Researcher: The target is a lipoyl-binding domain-containing protein from Rhodoplanes, and the binder is an antibody Fv.

Target: MAEEIRAPLAGTVQSVLVEPGATVEADDELAVLASAGTEHLVYAPCAGTVVAVRVREKAAVASGDLLLLID

Starting design: VH: QVQLQQSGAELVKPGASVKLSCTPSGFSLTFLIIQWVKQRPEQGLEWIGRIDLLMGFLKYDPKFQGKATITADTSSNTAYLQLSSLTSEDTAVYYCASSKTSEPNRRLMKYWGQGTTVTVSS VL: DIEMTQSPSSLGVSVGEKVTMSCKSSQNLLRSSNGKNALAWYQQKPGQSPKLLIYWASTRYSGVPDRFTGTGSGTDFTLTISSVKAEDLAVYYCQQLRGESHTFGAGTKLELK

In silico complex, binder last:
Amino acid sequence: MAEEIRAPLAGTVQSVLVEPGATVEADDELAVLASAGTEHLVYAPCAGTVVAVRVREKAAVASGDLLLLID
Amino acid sequence: QVQLQQSGAELVKPGASVKLSCTPSGFSLTFLIIQWVKQRPEQGLEWIGRIDLLMGFLKYDPKFQGKATITADTSSNTAYLQLSSLTSEDTAVYYCASSKTSEPNRRLMKYWGQGTTVTVSS
Amino acid sequence: DIEMTQSPSSLGVSVGEKVTMSCKSSQNLLRSSNGKNALAWYQQKPGQSPKLLIYWASTRYSGVPDRFTGTGSGTDFTLTISSVKAEDLAVYYCQQLRGESHTFGAGTKLELK
Repeated sequence: MAEEIRAPLAGTVQSVLVEPGATVEADDELAVLASAGTEHLVYAPCAGTVVAVRVREKAAVASGDLLLLID
Repeated sequence: QVQLQQSGAELVKPGASVKLSCTPSGFSLTFLIIQWVKQRPEQGLEWIGRIDLLMGFLKYDPKFQGKATITADTSSNTAYLQLSSLTSEDTAVYYCASSKTSEPNRRLMKYWGQGTTVTVSS
Repeated sequence: DIEMTQSPSSLGVSVGEKVTMSCKSSQNLLRSSNGKNALAWYQQKPGQSPKLLIYWASTRYSGVPDRFTGTGSGTDFTLTISSVKAEDLAVYYCQQLRGESHTFGAGTKLELK
């Protein structure tokens, strides 16, 4: 089952630090969101491979929006 | 700076449970990663686990699975550590520690509570 | 599970001396994603909570005096105090942050003569 990585809050994608095919470890940084003047790091809960990225830099996201999938 | 206020000392009987609290002062718990650390008398530090409310992640050291339960309540702005089935081995000082979710080194323990002493009487 | 071994368990020193203490991990702490060693050092003075000193093996935390230096990589790490002061009486702990469980070493106790 793929792990769904979702936006923890509404904001703007400031950077995406991984691409499909990347191997990640638990706690690796995946993306940076900007929200209300503060940067929030989105990180991996587990090791795996990034199988999809659903957002780009500058995209607006709502809380709960899918950002990427890790398998 | 974040100040973490922990609940007062506990004297409890073997087999009971206890719930310890950790309340940040003037800062929202939602934007902190709260970690718990155990220190038995004259011994070293043991990492128990952490909670990240914003991301919805919860992690325990396997040694504490079934012993410790980490929870949080945003309405009271308080994180909790519950210890079950207490034995003399649970007699220790318990610390909460944190970093802000907005900081790049969020896994570090930058801000520490004063500790809560739990004494399990025989 | 990553084991952390600190040595020596205690040291007796005089004010002004240089001290070194060792921390070794059972596994490599270098994270390929950022090229940094996931190791921190903490100081705990008697009767106090621990305080962060060093992270990424060698980066001083804000407010930490420059007499504290962390070095090493991979599995072997060292904390050095270039000229010990009386206020440095403490136990020093290393902690690995590479694994999912963030284990501590057993500590090195620094005592003044």

How does the antibody sit?

Modeller: Every structure and binding effect here is a computational prediction, not a measurement. H: and L: mark the antibody's heavy and light chains, each numbered sequentially; unprefixed residues are the target's.

CDR-H2 covers Pro8, Leu9, Val42, Tyr43 and Pro45, with H:Asp52 hydrogen-bonding to Tyr43. Arginines from CDR-H3, CDR-L1 and CDR-L3 meet an acidic loop running from Glu25 to Glu29. The baseline, meaning the best design so far, starts here.

Researcher: L:Ser33 in CDR-L1 hydrogen-bonds to Asp28. What does L:Ser33Met do?

Modeller: Predicted binding is improved, and this becomes the baseline. Methionine lies against Asp28 and Glu29, so its larger contact surface probably outweighs the lost hydrogen bond.

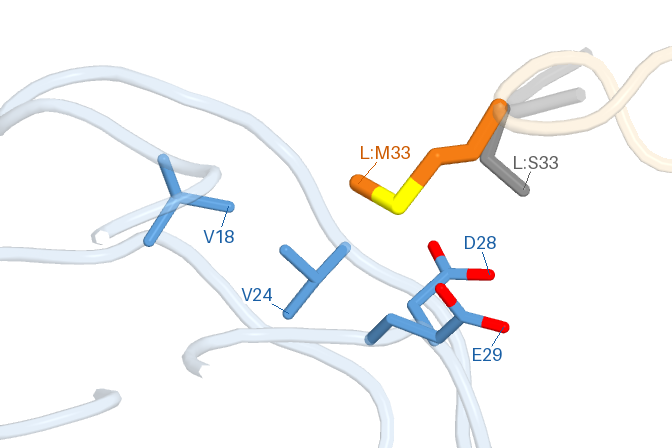
L:Ser33Met near Val18, Val24, Asp28 and Glu29, with the old side chain gray, the new orange and target residues blue. Throughout, dashed lines are the polar contacts of just the one model drawn; the text counts only contacts that most of the models share.

Researcher: H:Leu54 in CDR-H2 rests on Pro8. What about H:Leu54Arg?

Modeller: The modelled interface deteriorates sharply. Arginine touches Pro8 and Leu9 and hydrogen-bonds to His40, but placing a charge against this nonpolar patch may cost more than it gains.

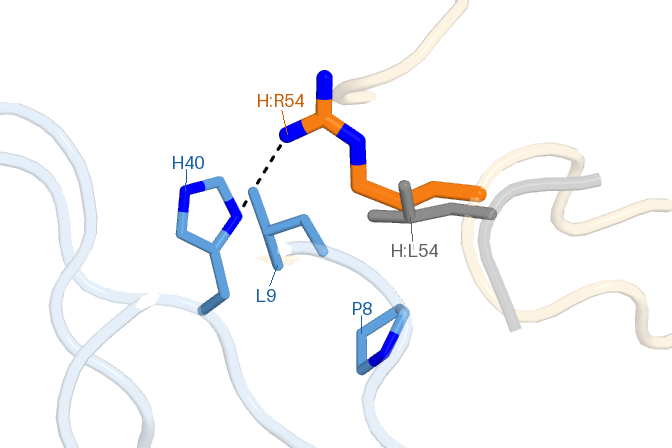
H:Leu54Arg with Pro8, Leu9 and His40.

Researcher: And H:Phe57Leu, in the same loop? The phenylalanine lies against Tyr43 and Pro45.

Modeller: It ranks lower. Leucine keeps Pro45 but loses Tyr43, suggesting that the flat ring bridges them better.

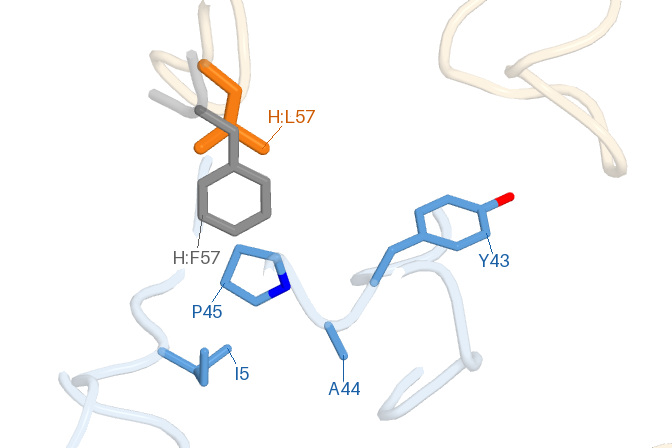
H:Phe57Leu beside Ile5, Tyr43, Ala44 and Pro45.

Researcher: H:Asp52Asn alters the residue that hydrogen-bonds to Tyr43. What happens?

Modeller: Predicted binding is greatly reduced, and no reliable binding pose emerges. Asparagine is similar in size but neutral, so the charged hydrogen-bond acceptor may be what matters.

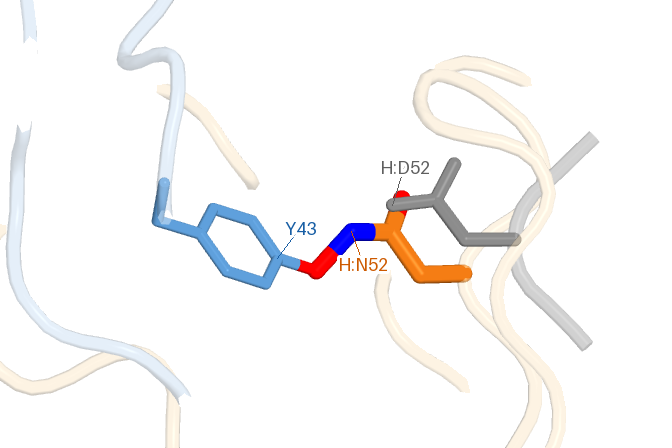
H:Asp52Asn with Tyr43.

Researcher: L:Arg31 in CDR-L1 forms a salt bridge with Asp28 and hydrogen-bonds to the Ala26 backbone. How does L:Arg31Ile fare?

Modeller: It is predicted to bind more weakly. Isoleucine only grazes Asp28 and can make neither bond. New hydrogen bonds from H:Arg107 and L:His102 to Asp27 apparently do not compensate.

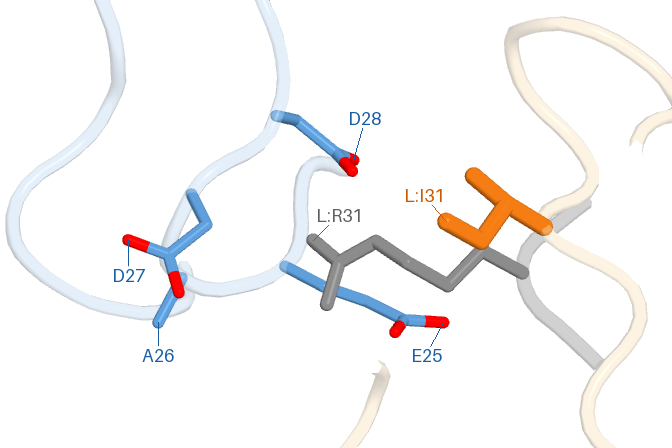
L:Arg31Ile beside Glu25, Ala26, Asp27 and Asp28.

Researcher: What about L:Arg31Phe, replacing that same bonded arginine?

Modeller: That design ranks far lower, and its placement on the target is uncertain. A bulky, uncharged ring probably suits the acidic loop poorly.

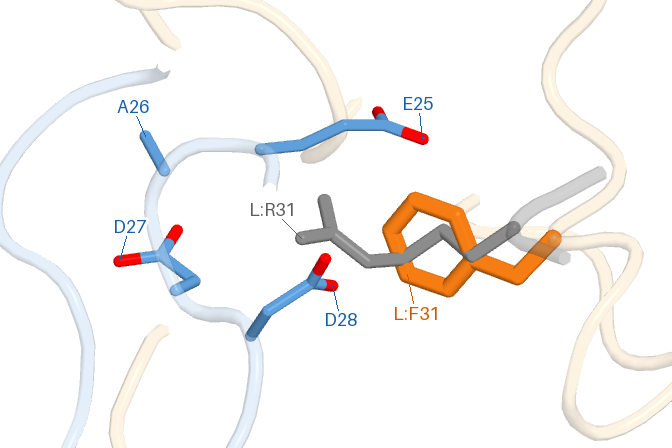
L:Arg31Phe, laid onto the earlier design's pose, with Glu25, Ala26, Asp27 and Asp28.

Researcher: H:Ser102 in CDR-H3 just brushes Thr38 and Glu39. What does H:Ser102Arg do?

Modeller: Predicted binding is weaker. Arginine skims those two and His40 without forming a salt bridge. A little packing is gained elsewhere, so the contacts leave the decline unexplained.

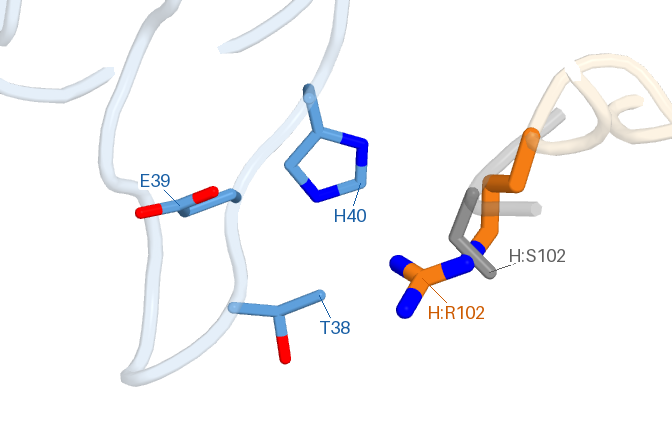
H:Ser102Arg near Thr38, Glu39 and His40.

Researcher: What of H:Phe57Tyr together with L:Arg98Lys? The phenylalanine contacts Tyr43 and Pro45; the CDR-L3 arginine forms a salt bridge with Glu25.

Modeller: The modelled interface improves, and both substitutions enter the baseline. Tyrosine retains the ring contacts and adds a hydrogen bond to the Tyr43 backbone. Lysine keeps the salt bridge and also packs against Glu25, while L:His102 hydrogen-bonds to Asp27. Either substitution could be responsible.

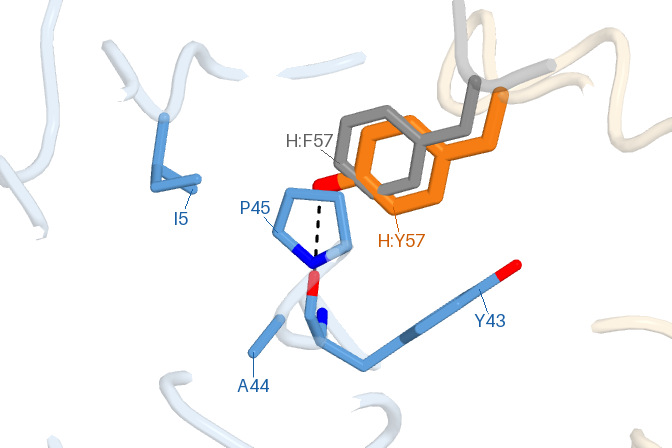
H:Phe57Tyr with Ile5, Tyr43, Ala44 and Pro45.

Researcher: And H:Phe31Tyr with H:Ser102Gln? The CDR-H1 phenylalanine rests on His40; the serine lightly touches Thr38 and Glu39.

Modeller: The pair ranks lower. Tyrosine stays on His40, and glutamine hydrogen-bonds to the Leu41 backbone. Despite some new packing elsewhere, the salt bridge from H:Arg50 to Asp27 disappears, as do contacts with Leu9 and between H:Arg106 and Leu41. Those losses may explain it, though neither substitution can be singled out.

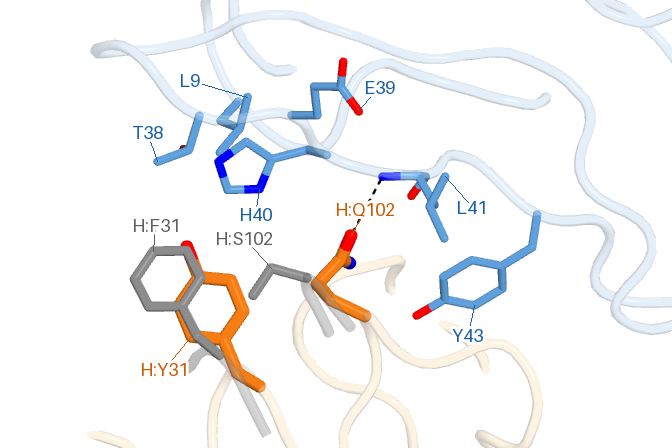
H:Ser102Gln and H:Phe31Tyr with Leu9, Thr38, Glu39, His40, Leu41 and Tyr43.

Researcher: L:Arg31 still bonds to Ala26 and Asp28. What happens with L:Arg31Lys?

Modeller: Predicted binding is essentially unchanged, so the baseline keeps arginine. Lysine preserves both bonds and adds a salt bridge with Glu25, while L:Lys98 loses its packing there. A long, positive side chain seems to be the requirement.

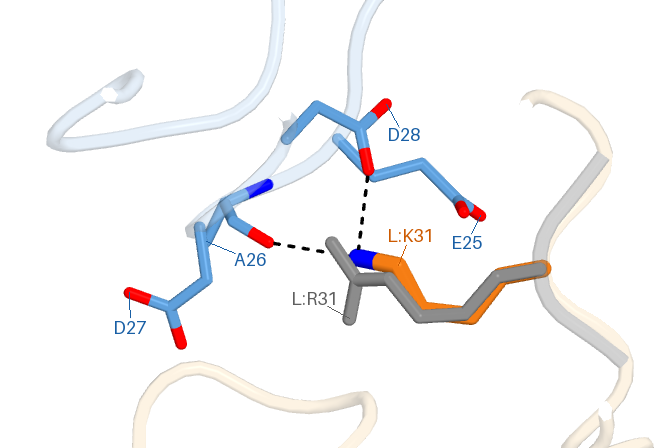
L:Arg31Lys beside Glu25, Ala26, Asp27 and Asp28.

Researcher: How about H:Ser102Asn, at the serine that brushes Thr38 and Glu39?

Modeller: It ranks about level, and serine stays. Asparagine makes only glancing contact with those residues and Leu41, and a few contacts shift elsewhere. This peripheral position seems to offer little to gain.

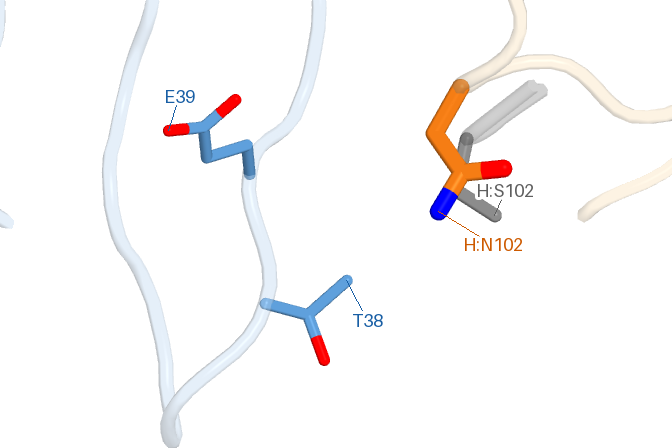
H:Ser102Asn near Thr38 and Glu39.

Researcher: In the baseline, H:Arg106 of CDR-H3 lies against Leu41 and Tyr43. What does H:Arg106Phe do?

Modeller: The design is predicted to bind more tightly and becomes the baseline. Phenylalanine packs against Leu41, Tyr43 and Asp27. H:Lys59 gains a salt bridge with Asp27, although L:His102 loses its bond there and L:Lys98 its packing on Glu25. The arginine was serving mainly as packing, which a ring probably does better on this largely nonpolar strand surface.

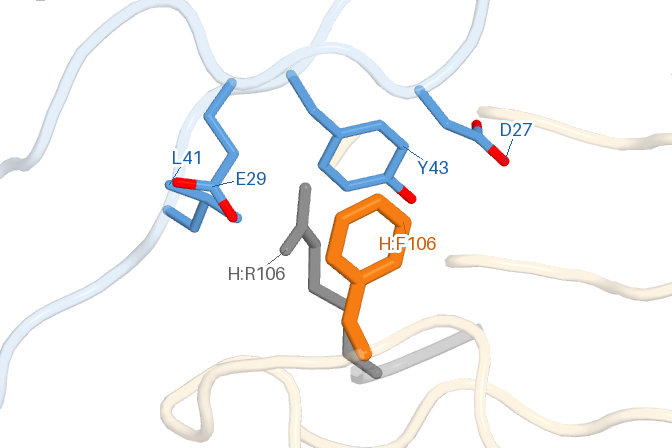
H:Arg106Phe with Asp27, Glu29, Leu41 and Tyr43.

Researcher: And H:Met55Val plus L:Lys98Arg? The CDR-H2 methionine spans Pro8, Val42 and Tyr43; the lysine pairs with Glu25.

Modeller: Predicted binding is much weaker. Valine reaches only Pro8, whereas arginine keeps the salt bridge. The shortened side chain is the likelier cause, but the two effects are not separated.

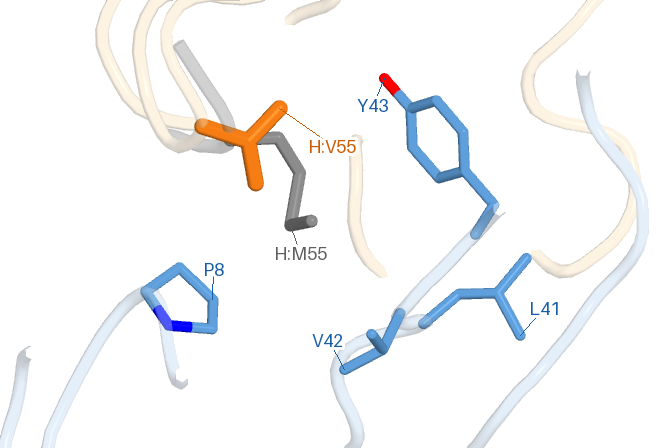
H:Met55Val beside Pro8, Leu41, Val42 and Tyr43.

Researcher: What about H:Arg50Pro with H:Tyr57Ile, both in CDR-H2? The arginine forms a salt bridge with Asp27; the tyrosine contacts Pro45 and Tyr43, hydrogen-bonding to the latter's backbone.

Modeller: The modelled interface deteriorates severely. Proline makes no lasting target contact, and isoleucine packs without the hydrogen bond. Asp27 also loses H:Lys59, though it gains a bond from L:His102 and H:Arg107 trades its backbone bond for a salt bridge. Both substitutions may contribute, and proline could distort the binder's backbone.

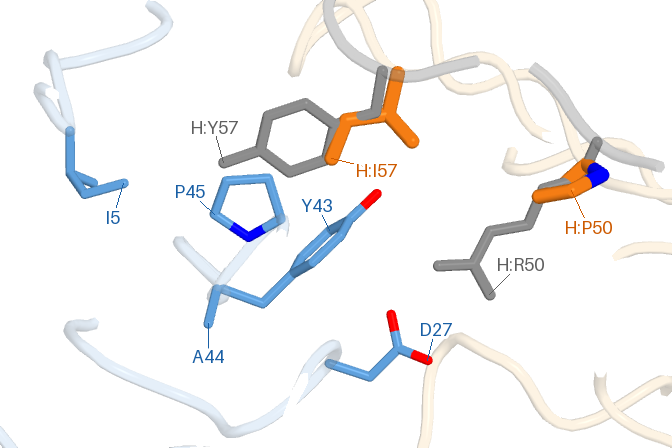
H:Tyr57Ile and H:Arg50Pro with Ile5, Asp27, Tyr43, Ala44 and Pro45.

Researcher: How does L:Arg31Ile fare on this baseline, where the arginine still holds Ala26 and Asp28?

Modeller: Predicted binding is again reduced. Isoleucine scarcely reaches Asp28, and L:Lys98 loses its salt bridge with Glu25, suggesting that the positive residue helps hold this whole loop against the light chain.

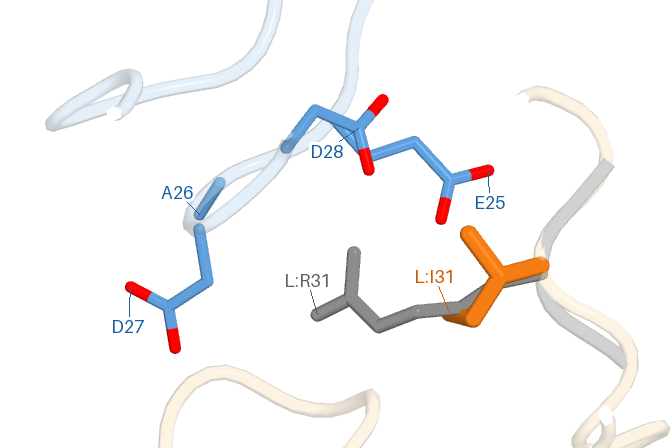
L:Arg31Ile with Glu25, Ala26, Asp27 and Asp28.

Researcher: H:Tyr57 covers Tyr43 and Pro45 and makes its backbone hydrogen bond. What does H:Tyr57Trp do?

Modeller: It ranks lower. Tryptophan extends the packing to Ile5 and Ala44, but the hydrogen bond goes and H:Met55 loses Val42. The larger ring may displace its neighbour.

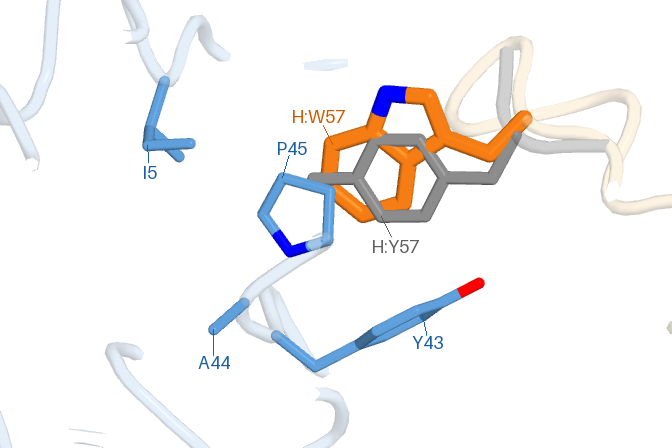
H:Tyr57Trp beside Ile5, Tyr43, Ala44 and Pro45.

Researcher: And H:Tyr57Met, replacing that same ring and hydrogen bond?

Modeller: This design is predicted to bind more weakly. Methionine touches Tyr43 and Pro45 but has neither ring nor hydroxyl, so contact alone appears insufficient.

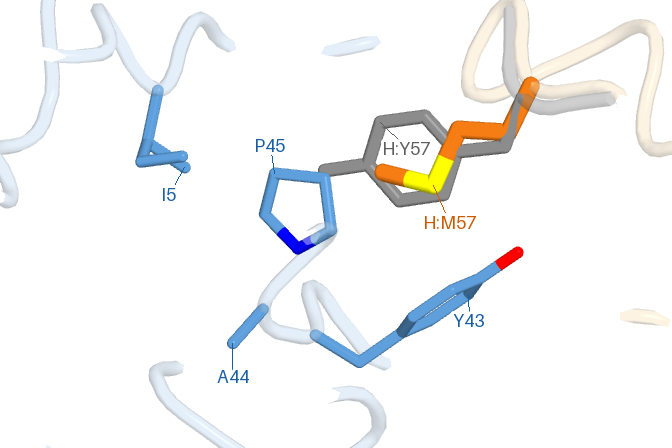
H:Tyr57Met beside Ile5, Tyr43, Ala44 and Pro45.

Researcher: Which design is best overall?

Modeller: The one carrying L:Ser33Met, H:Phe57Tyr, L:Arg98Lys and H:Arg106Phe. It ranks far higher than the start, with a confidently predicted interface in which L:Met33 lies against Leu17 and Asp28.

Final design: VH: QVQLQQSGAELVKPGASVKLSCTPSGFSLTFLIIQWVKQRPEQGLEWIGRIDLLMGYLKYDPKFQGKATITADTSSNTAYLQLSSLTSEDTAVYYCASSKTSEPNFRLMKYWGQGTTVTVSS VL: DIEMTQSPSSLGVSVGEKVTMSCKSSQNLLRSMNGKNALAWYQQKPGQSPKLLIYWASTRYSGVPDRFTGTGSGTDFTLTISSVKAEDLAVYYCQQLKGESHTFGAGTKLELK

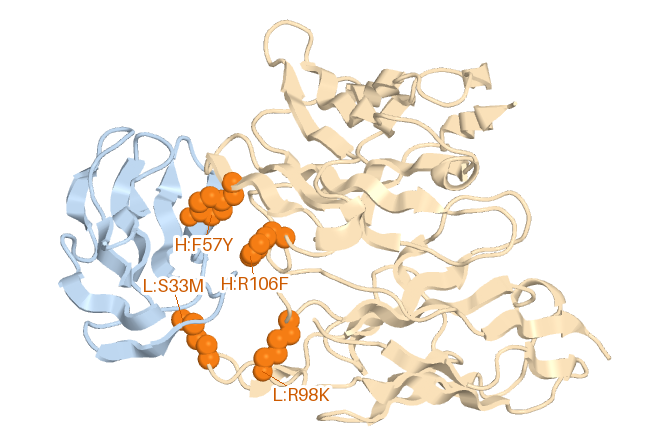
The final complex, with the target pale blue, the binder pale orange and side chains that differ from the start as orange spheres.

Researcher: What does this target want from a binder?

Modeller: Around Pro8, Leu9 and Leu41 to Pro45, the predictions favor well-fitted nonpolar side chains: H:Leu54, probably the long H:Met55, H:Phe106 and a six-membered aromatic ring at H:57, where tyrosine also bonds to the target's backbone. H:Asp52 supplies a charged acceptor for Tyr43.

At the acidic loop, they favor positive partners: arginine or lysine at L:31 for Asp28 and at L:98 for Glu25, with H:Arg50, H:Lys59 and H:Arg107 around Asp27. L:Met33 adds packing alongside.

They argue against arginine at H:54 or H:102, asparagine at H:52, nonpolar residues at L:31, and aliphatic side chains or tryptophan at H:57. Extra contacts alone do not bring stronger predicted binding; the chemistry has to suit the patch.